Nanobody design against a mycobacterial DivIVA domain-containing protein

Target, a DivIVA domain-containing protein from Mycobacteriaceae: MDRRRIGDGRSAARTRSVRLRSQSMSEPSGGLTADAVRSATFSKPPLGKRGYDPKSVRDFLALTARRLEGRGHLCAADVRSIRFPKPPLGRRGYHDGEVDEYMVTVAAAIAALDGQ

Starting nanobody binder, numbered sequentially along the chain: EVQLVESGGGLVQPGGSLRLSCAASGRTFSLFDMAWFRQAPGQEREFVAGISVTLGLTLYADSVRGRFTNSRDNSKNTLYLQMNSLRAEDTAVYYCAAARDIVFDREDYEPGMDYWGQGTLVTVSS

The two are predicted to dock like this:
């Protein structure tokens, strides 16, 4: 029953005064989140196209997610310069057009962090 | 299974340049992600620059971005760090490190590295 939280009077104190004011806006400005990046999915490319290697795309998105969490070293220039390889021969990866479009969103989000 | 040997450290004046080399031995150099770390006296080891093999991407700590260039020559099994516009704050022992898995996907730089060199000292002093 008695957690240190009720009897301590410390980190909870920050919640009771500051948190009330954070409720003034019902819908904060939407931005790309680490969770959204980790859950992103892409279609397969059209028949006859190989697309991008899924592992390479997922690894890059993991770096993106880490940066959105305030860690890591990814910057907007890195997003603009990334070139995804094709998947292994005989396999179809992620739709390159869909990935490219998503990278525009990623670049904008990372650039906003670089400006802070 | 992989041995890393740094070279190219030394004494250089502020504003000067230096190129570090990390020679790798072993059969699978081209499969490893590689990075440079540095440690100044009394400080924790910090990430400087890293190269992801899979992504072909080089990442830099903010403190060195624009001044340092990390590159890799697979035909010579060598990682290079070109350091320009050196400052006193760059004085440190520089370490080359390598990992079999993608290190940059992990929380902290250091715990993900499988192999480390012995270090090479860079002193920036007038």
């Amino acid at each position: 029953m008695d957690r240190r939280r009720i009897g301590d009077g410390r980190s909870a104190a920050r919640t009771r005064s500051v948190r009330l004011r954070s409720q003034s806006m019902s819908e904060p400005s939407g931005g790309l989140t680490a969770d959204a990046v980790r859950s992103a999915t892409f279609s397969k490319p059209p028949l006859g196209k190989r697309g991008y290697d899924p592992k390479s795309v997922r690894d890059f998105l993991a770096l993106t997610a880490r940066r959105l969490e305030g860690r890591g070293h990814l910057c907007a220039a890195d997003v603009r310069s990334i070139r995804f390889p094709k998947p292994p021969l005989g396999r179809r990866g992620y739709h390159d057009g869909e990935v490219d479009e998503y990278m525009v969103t990623v670049a904008a989000a990372i650039a906003a962090l670089d400006g802070q | 299974e992989v041995q890393l040997v740094e070279s190219g450290g030394g004494l250089v004046q502020p504003g000067g340049s230096l190129r570090l080399s990390c020679a790798a031995s072993g059969r699978t150099f081209s499969l490893f992600d590689m990075a440079w770390f540095r440690q100044a006296p009394g400080q924790e080891r910090e990430f400087v620059a890293g190269i992801s093999v899979t992504l072909g991407l080089t990442l830099y700590a903010d403190s060195v971005r624009g001044r340092f260039t990390n590159s890799r020559d697979n035909s010579k099994n060598t990682l290079y760090l070109q350091m320009n516009s050196l400052r006193a704050e760059d004085t440190a022992v520089y370490y080359c490190a390598a990992a079999r898995d993608i290190v940059f996907d992990r929380e902290d730089y250091e715990p993900g590295m499988d192999y480390w060199g012995q270090g090479t000292l860079v002193t920036v002093s007038s």

All complex structures were predicted, and every effect on binding was judged by calculation rather than measured.

Design 1. Binder leucine 57 was changed to isoleucine and phenylalanine 104 to tryptophan. Leu57, in CDR2, had packed against target Phe60 and Asp78, while the backbone of Phe104, in CDR3, had hydrogen-bonded to target Arg66. The calculation favored the pair, which became the parent sequence. In a shifted pose, Ile57 kept only Phe60, binder Leu59 picked up Asp78, and Trp104 found no stable partner. These contacts did not explain the gain.

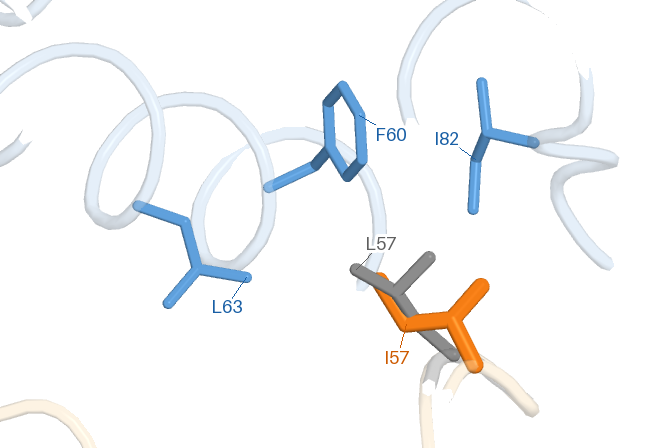
Leucine 57 to isoleucine near target Phe60, Leu63 and Ile82, with the old binder overlaid on the new pose (old side chain gray, new orange, target blue). Only one of the repeated predictions is pictured each time, with dashes for its possible hydrogen bonds; only those that persist from model to model count as bonds in the text.

Design 2. In CDR3, isoleucine 102 and arginine 106 were both changed to serine. They had rested against Asp59 and Arg66, respectively, on a target helix. This was strongly disfavored, and the parent sequence stayed. No reliable binding pose emerged. Shortening both side chains may have left the loop too little support, though neither change was tested alone.

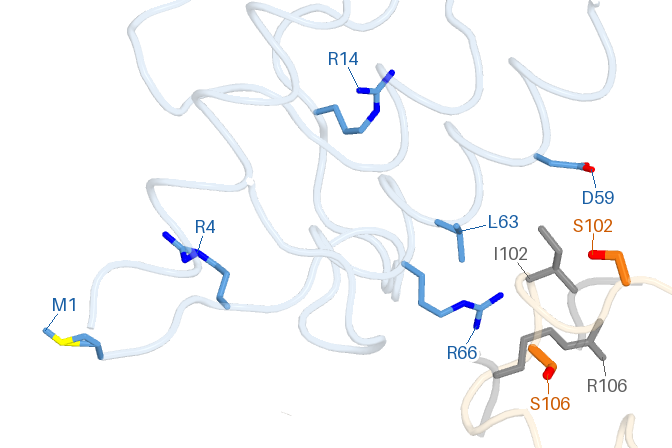
Isoleucine 102 and arginine 106 to serine, with target residues including Asp59, Leu63 and Arg66.

Design 3. Threonine 54 and isoleucine 102 were changed to serine, and glutamate 110 to alanine. Thr54 had packed against target Ser56 and Ile102 against Asp59; Glu110 had no lasting contact. The calculation disfavored the set, and it was dropped. The pose moved, and Ser102 hydrogen-bonded to target Lys55 and Asp59, but Ser54 only grazed the surface. Binder Leu59 left target Leu74 and Asp78, while binder Asp105 paired with Lys55 but neared the like-charged Asp59. Lost packing and repulsion may have outweighed the new bonds.

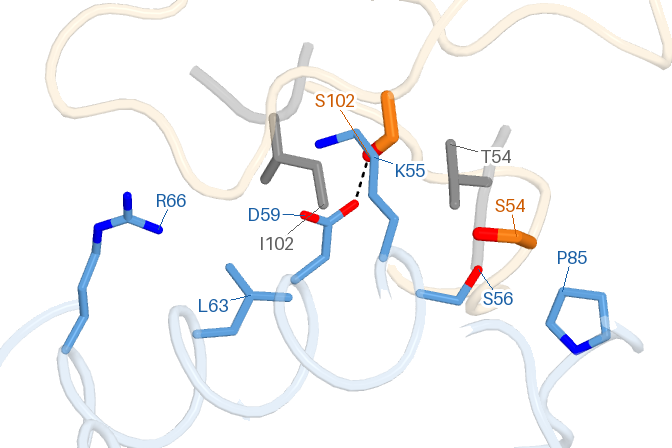
Threonine 54 and isoleucine 102 to serine, near target Lys55, Ser56 and Asp59.

Design 4. Serine 52 was changed to valine, and threonine 54 and isoleucine 102 to serine. Ser52 had no steady partner, while the other two had lain against target Ser56 and Asp59, respectively. Strongly favored by the calculation, this became the parent sequence. The pose shifted: Val52 and Trp104 packed on target Leu63, and Ile57 moved from Phe60 to Ile82. Both new serines hydrogen-bonded to target Asp59, and Ser54 also made a backbone hydrogen bond with Ser56. Since design 3 had the same serines, the added hydrophobic valine plausibly helped seat their hydroxyls beside the carboxylate, although the designs also differed at position 110.

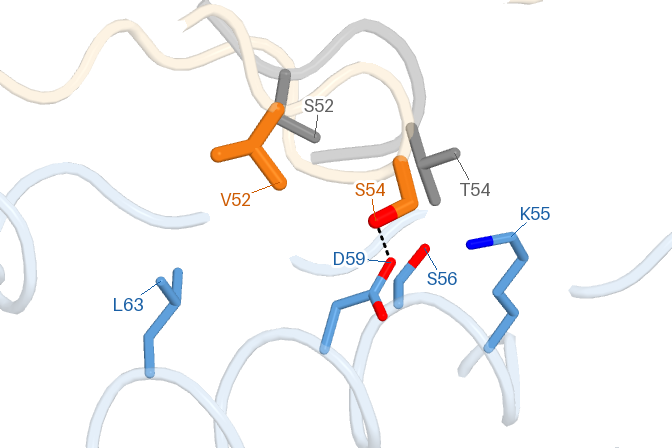
Serine 52 to valine and threonine 54 to serine, near target Ser56, Asp59 and Leu63.

Design 5. In CDR2, serine 54 was changed to tyrosine, leucine 55 to histidine and threonine 58 to asparagine. Ser54 had bonded to target Ser56 and Asp59, Leu55 had nestled among Ser56, Asp59, Phe60, Ile82 and Phe84, and Thr58 had brushed Asp78. The result was heavily disfavored and discarded. The complex could not be modelled with confidence. Tyrosine may have crowded the helix, and polar histidine probably suited the largely hydrophobic patch poorly.

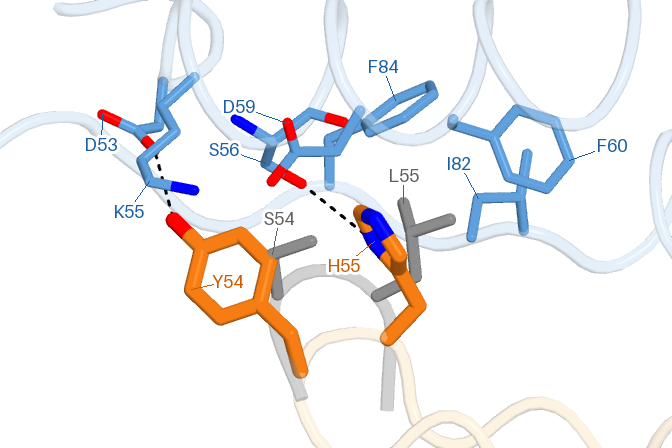
Serine 54 to tyrosine and leucine 55 to histidine, near target Ser56, Asp59, Phe60, Ile82 and Phe84.

Design 6. Leucine 55 and aspartate 105 were changed to tyrosine, and tyrosine 109 to asparagine. Leu55 had occupied the target's Phe60 patch, Asp105 had skimmed Ala62 and Arg66, and Tyr109 had packed on Leu63 and His73, bonding to the latter's backbone. The calculation strongly disfavored these changes, so the parent sequence stood. Tyr55 retained the patch and added hydrogen bonds, and Tyr105 lay on target Asp59, Ala62 and Leu63. However, Asn109 lost contact and binder Ser54 came off the helix, suggesting that added bulk could not replace those anchors.

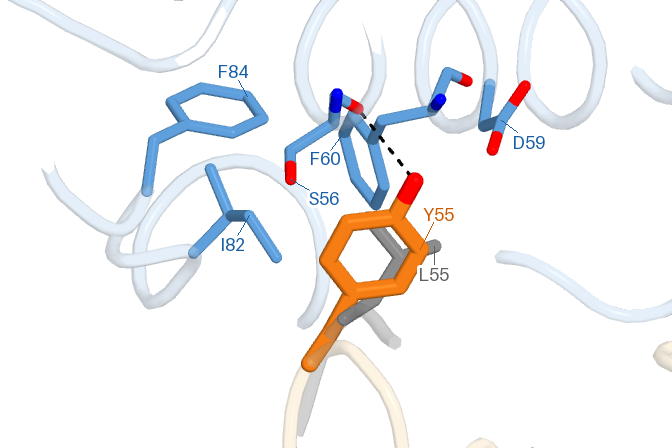
Leucine 55 to tyrosine among target Ser56, Phe60, Ile82 and Phe84, with the old binder overlaid on the new pose.

Design 7. Valine 52 was changed to methionine, serine 102 to histidine and arginine 106 to glutamine. Val52 had packed on target Leu63, Ser102 had bonded to Asp59, and Arg106 had lightly touched Arg66. The combination was strongly disfavored and not kept. Met52 still reached Leu63 and the Gln106 backbone bonded to Arg66, but His102 lost Asp59. Binder Ser54 also left target Ser56, and Leu55 left Phe84. Larger residues at 52 and 102 may have held CDR2 away.

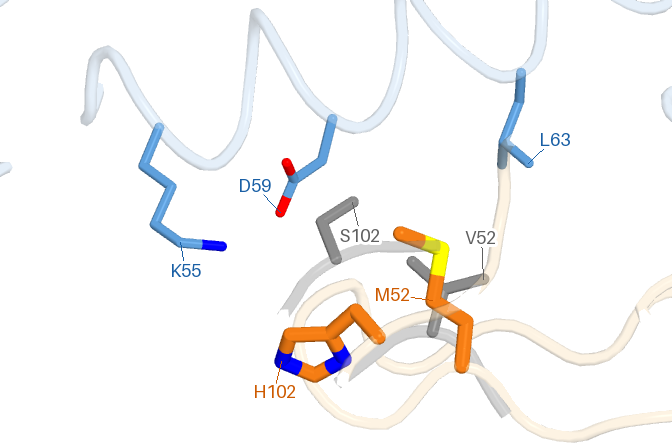
Valine 52 to methionine and serine 102 to histidine, near target Lys55, Asp59 and Leu63.

Design 8. Serine 102 was changed to asparagine, tryptophan 104 to histidine and glutamate 107 to aspartate. Ser102 had bonded to target Asp59, Trp104 had covered Asp59 and Leu63, and Glu107 had formed a salt bridge with Arg71. The calculation disfavored the design, leaving the parent sequence in place. Asn102 had no steady partner, His104 bonded to Asp59 but lost Leu63, and Asp107 paired with target Arg66. The new polar contacts apparently did not repay the lost hydrophobic cover and serine bond.

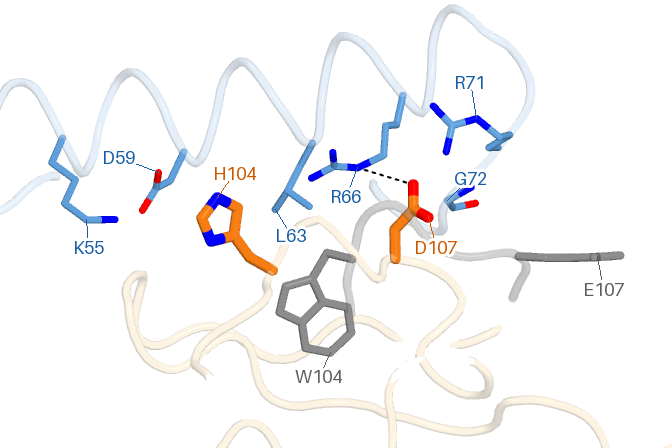
Tryptophan 104 to histidine and glutamate 107 to aspartate near target Asp59, Leu63, Arg66 and Arg71, with the old binder overlaid on the new pose.

Design 9. Aspartate 105 was changed to tryptophan, glutamate 107 to glutamine and tyrosine 109 to threonine. Asp105 had been marginal, Glu107 had paired with target Arg71, and Tyr109 had spanned Leu63 and His73. This set was disfavored and abandoned. Trp105 packed on target Asp59 and Leu63, and binder Arg106 gained a salt bridge to Asp59, but Gln107 merely grazed Arg66 and Thr109 disengaged. As in design 6, a short residue at 109 seemed unable to replace the ring, and binder Ser54 lost target Ser56.

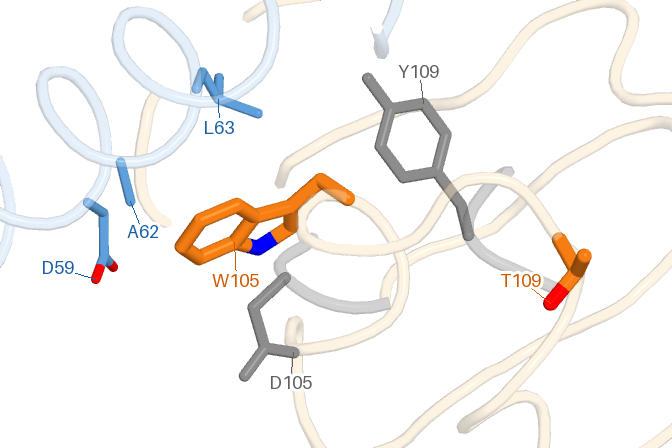
Aspartate 105 to tryptophan and tyrosine 109 to threonine near target Asp59, Ala62 and Leu63, with the old binder overlaid on the new pose.

Design 10. Threonine 58 was changed to asparagine, aspartate 105 to glutamine and aspartate 108 to tryptophan. All had made only glancing contact: Thr58 with target Asp78, Asp105 with Ala62 and Arg66, and Asp108 with Arg66, Arg71 and His73. The calculation disfavored them, and the parent sequence remained. Asn58 stayed peripheral, Gln105 packed on Ala62 and bonded through its backbone to Arg66, and Trp108 found no partner. Removing negative charge beside target arginines may have hurt, as may binder Ser54 losing target Ser56.

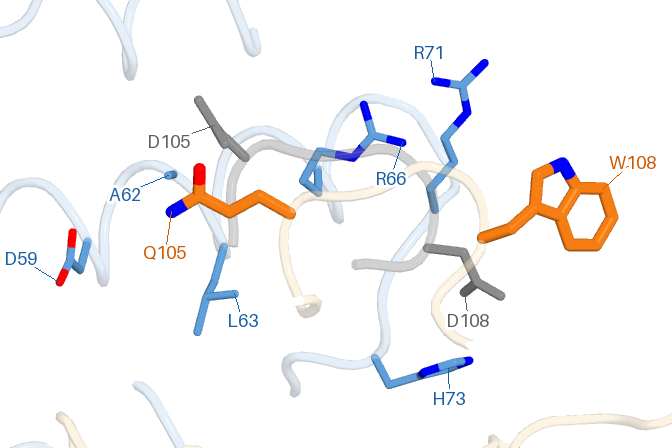
Aspartate 105 to glutamine and aspartate 108 to tryptophan, near target Ala62, Arg66, Arg71 and His73.

Design 11. Serine 102 was changed to threonine, aspartate 105 to arginine and arginine 106 to serine. Ser102 had bonded to target Asp59, and the other two had brushed Arg66, with Asp105 also near Ala62. The design was probably disfavored and was not adopted. Thr102 bonded to target Lys55 instead, Arg105 formed a salt bridge with Asp59, and the Ser106 backbone bonded to Arg66. Binder Trp104 came off Asp59, so the salt bridge may simply have displaced existing contacts.

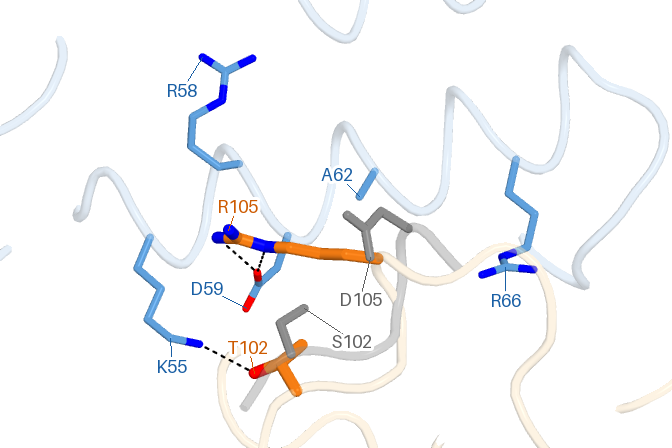
Serine 102 to threonine and aspartate 105 to arginine, near target Lys55, Asp59 and Ala62.

Design 12. Leucine 55 was changed to arginine, tryptophan 104 to phenylalanine and tyrosine 109 to isoleucine. Leu55 had filled the target's Phe60 patch, Trp104 had covered Asp59 and Leu63, and Tyr109 had held Leu63 and His73. The calculation strongly disfavored this design, which was set aside. It gave no dependable pose. A charge in the hydrophobic patch was a plausible cause, but the aromatic anchors had changed too.

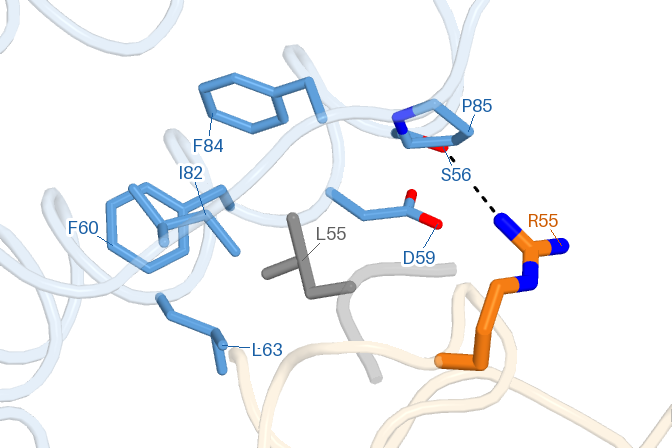
Leucine 55 to arginine, near target Phe60, Ile82 and Phe84.

Design 13. Arginine 106 was changed to serine, and glutamates 107 and 110 to alanine. Arg106 had skimmed target Arg66, Glu107 had paired with Arg71, and Glu110 had no stable contact. These changes were favored by the calculation and entered the parent sequence. Ser106 and Ala107 only brushed Arg66, and Ala110 remained free, but binder Asp105 gained a salt bridge to target Arg38 and packed on Ala62. Trimming these long side chains may have let the loop resettle; the Arg71 bridge proved dispensable here.

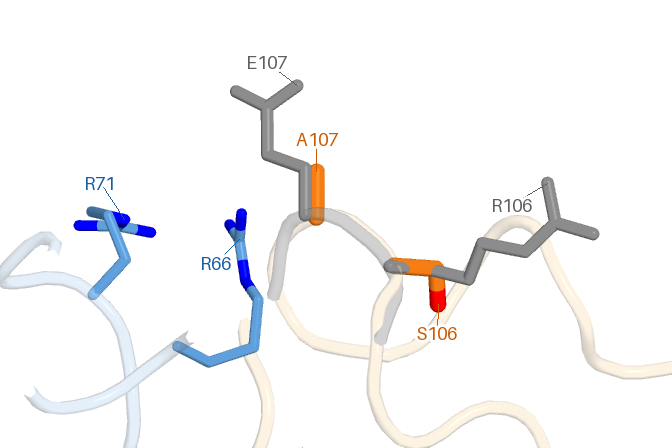
Arginine 106 to serine and glutamate 107 to alanine, near target Arg66 and Arg71.

Design 14. Serine 54 was changed to threonine, tryptophan 104 to phenylalanine and alanine 107 to glutamate, all starting residues. Ser54 had bonded to target Ser56 and Asp59, Trp104 had packed on Asp59 and Leu63, and Ala107 had grazed Arg66. The reversions were strongly disfavored and not retained. Glu107 regained Arg71, but Thr54 and Phe104 hardly reached the helix, and binder Asp105 lost target Arg38. This pose seemed sensitive even to conservative changes.

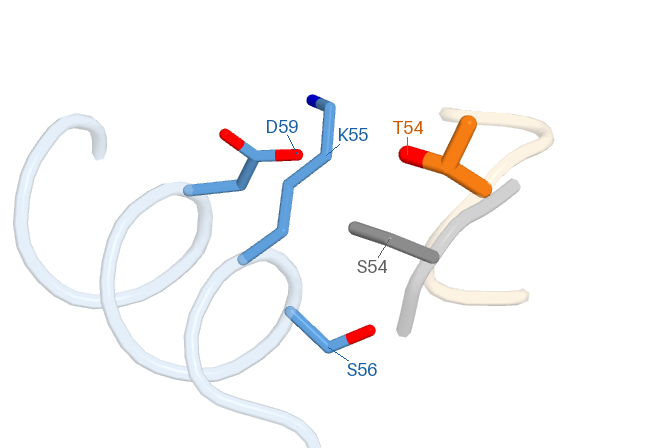
Serine 54 to threonine, near target Lys55, Ser56 and Asp59.

Design 15. Aspartate 105 was changed to asparagine and alanine 107 to serine. Asp105 had paired with target Arg38 and packed on Ala62, while Ala107 had brushed Arg66. The calculation disfavored the pair, and the parent sequence was kept. Asn105 made only a backbone bond to Arg66, Ser107 stayed peripheral, and binder Ser54 lost target Ser56. A neutral amide could not form the salt bridge, which likely contributed.

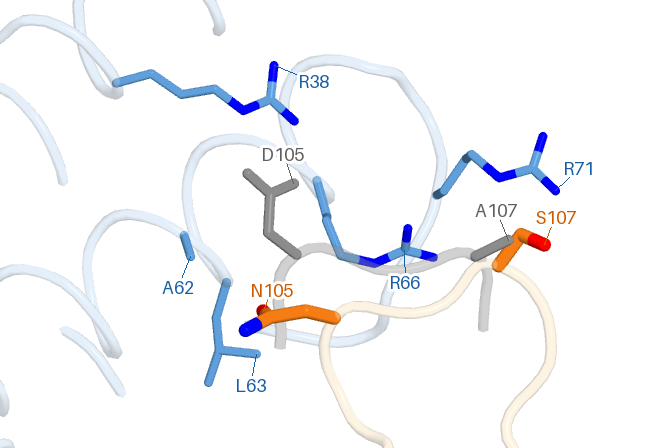
Aspartate 105 to asparagine and alanine 107 to serine, near target Arg38, Ala62 and Arg66.

Design 13, carrying the changes from designs 1 and 4, was the best overall, strongly favored over the start and with a confidently predicted interface: EVQLVESGGGLVQPGGSLRLSCAASGRTFSLFDMAWFRQAPGQEREFVAGIVVSLGITLYADSVRGRFTNSRDNSKNTLYLQMNSLRAEDTAVYYCAAARDSVWDSADYAPGMDYWGQGTLVTVSS

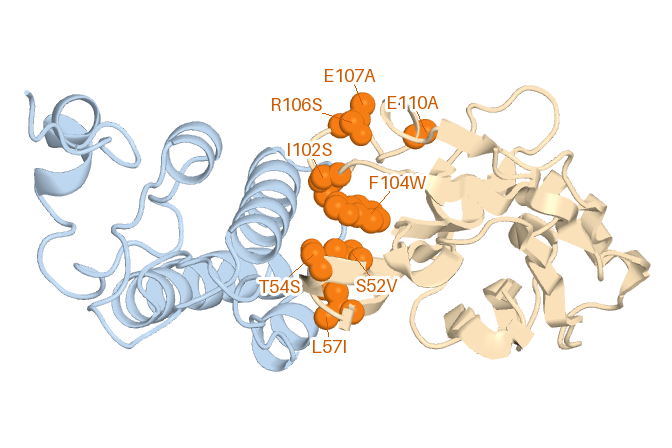
The final complex, with the target pale blue, the binder pale orange and side chains that differ from the start as orange spheres.

The predictions favored hydrophobic cover combined with small hydrogen-bond donors. Binder Leu55 filled the patch around target Phe60, Ile82 and Phe84, with Ile57 alongside. Trp104, Tyr109 and Leu59 covered target Leu63. Val52 arrived with the largest gain, although its own Leu63 contact did not clearly persist. Serines at binder 54 and 102 bonded to target Asp59, and Asp105 paired with target Arg38. The target's loop at His73 to Cys75 was held by framework Phe47 and Arg65, together with Leu59, Asp108 and Tyr109.

Small residues sufficed at binder 106, 107 and 110. The predictions argued against polar or bulkier replacements for Leu55, enlarging Ser54 or Ser102, shrinking Trp104 or Tyr109, and removing the charge at 105, though each was tested only alongside other changes. New contacts elsewhere did not compensate when binder Ser54 slipped from target Ser56.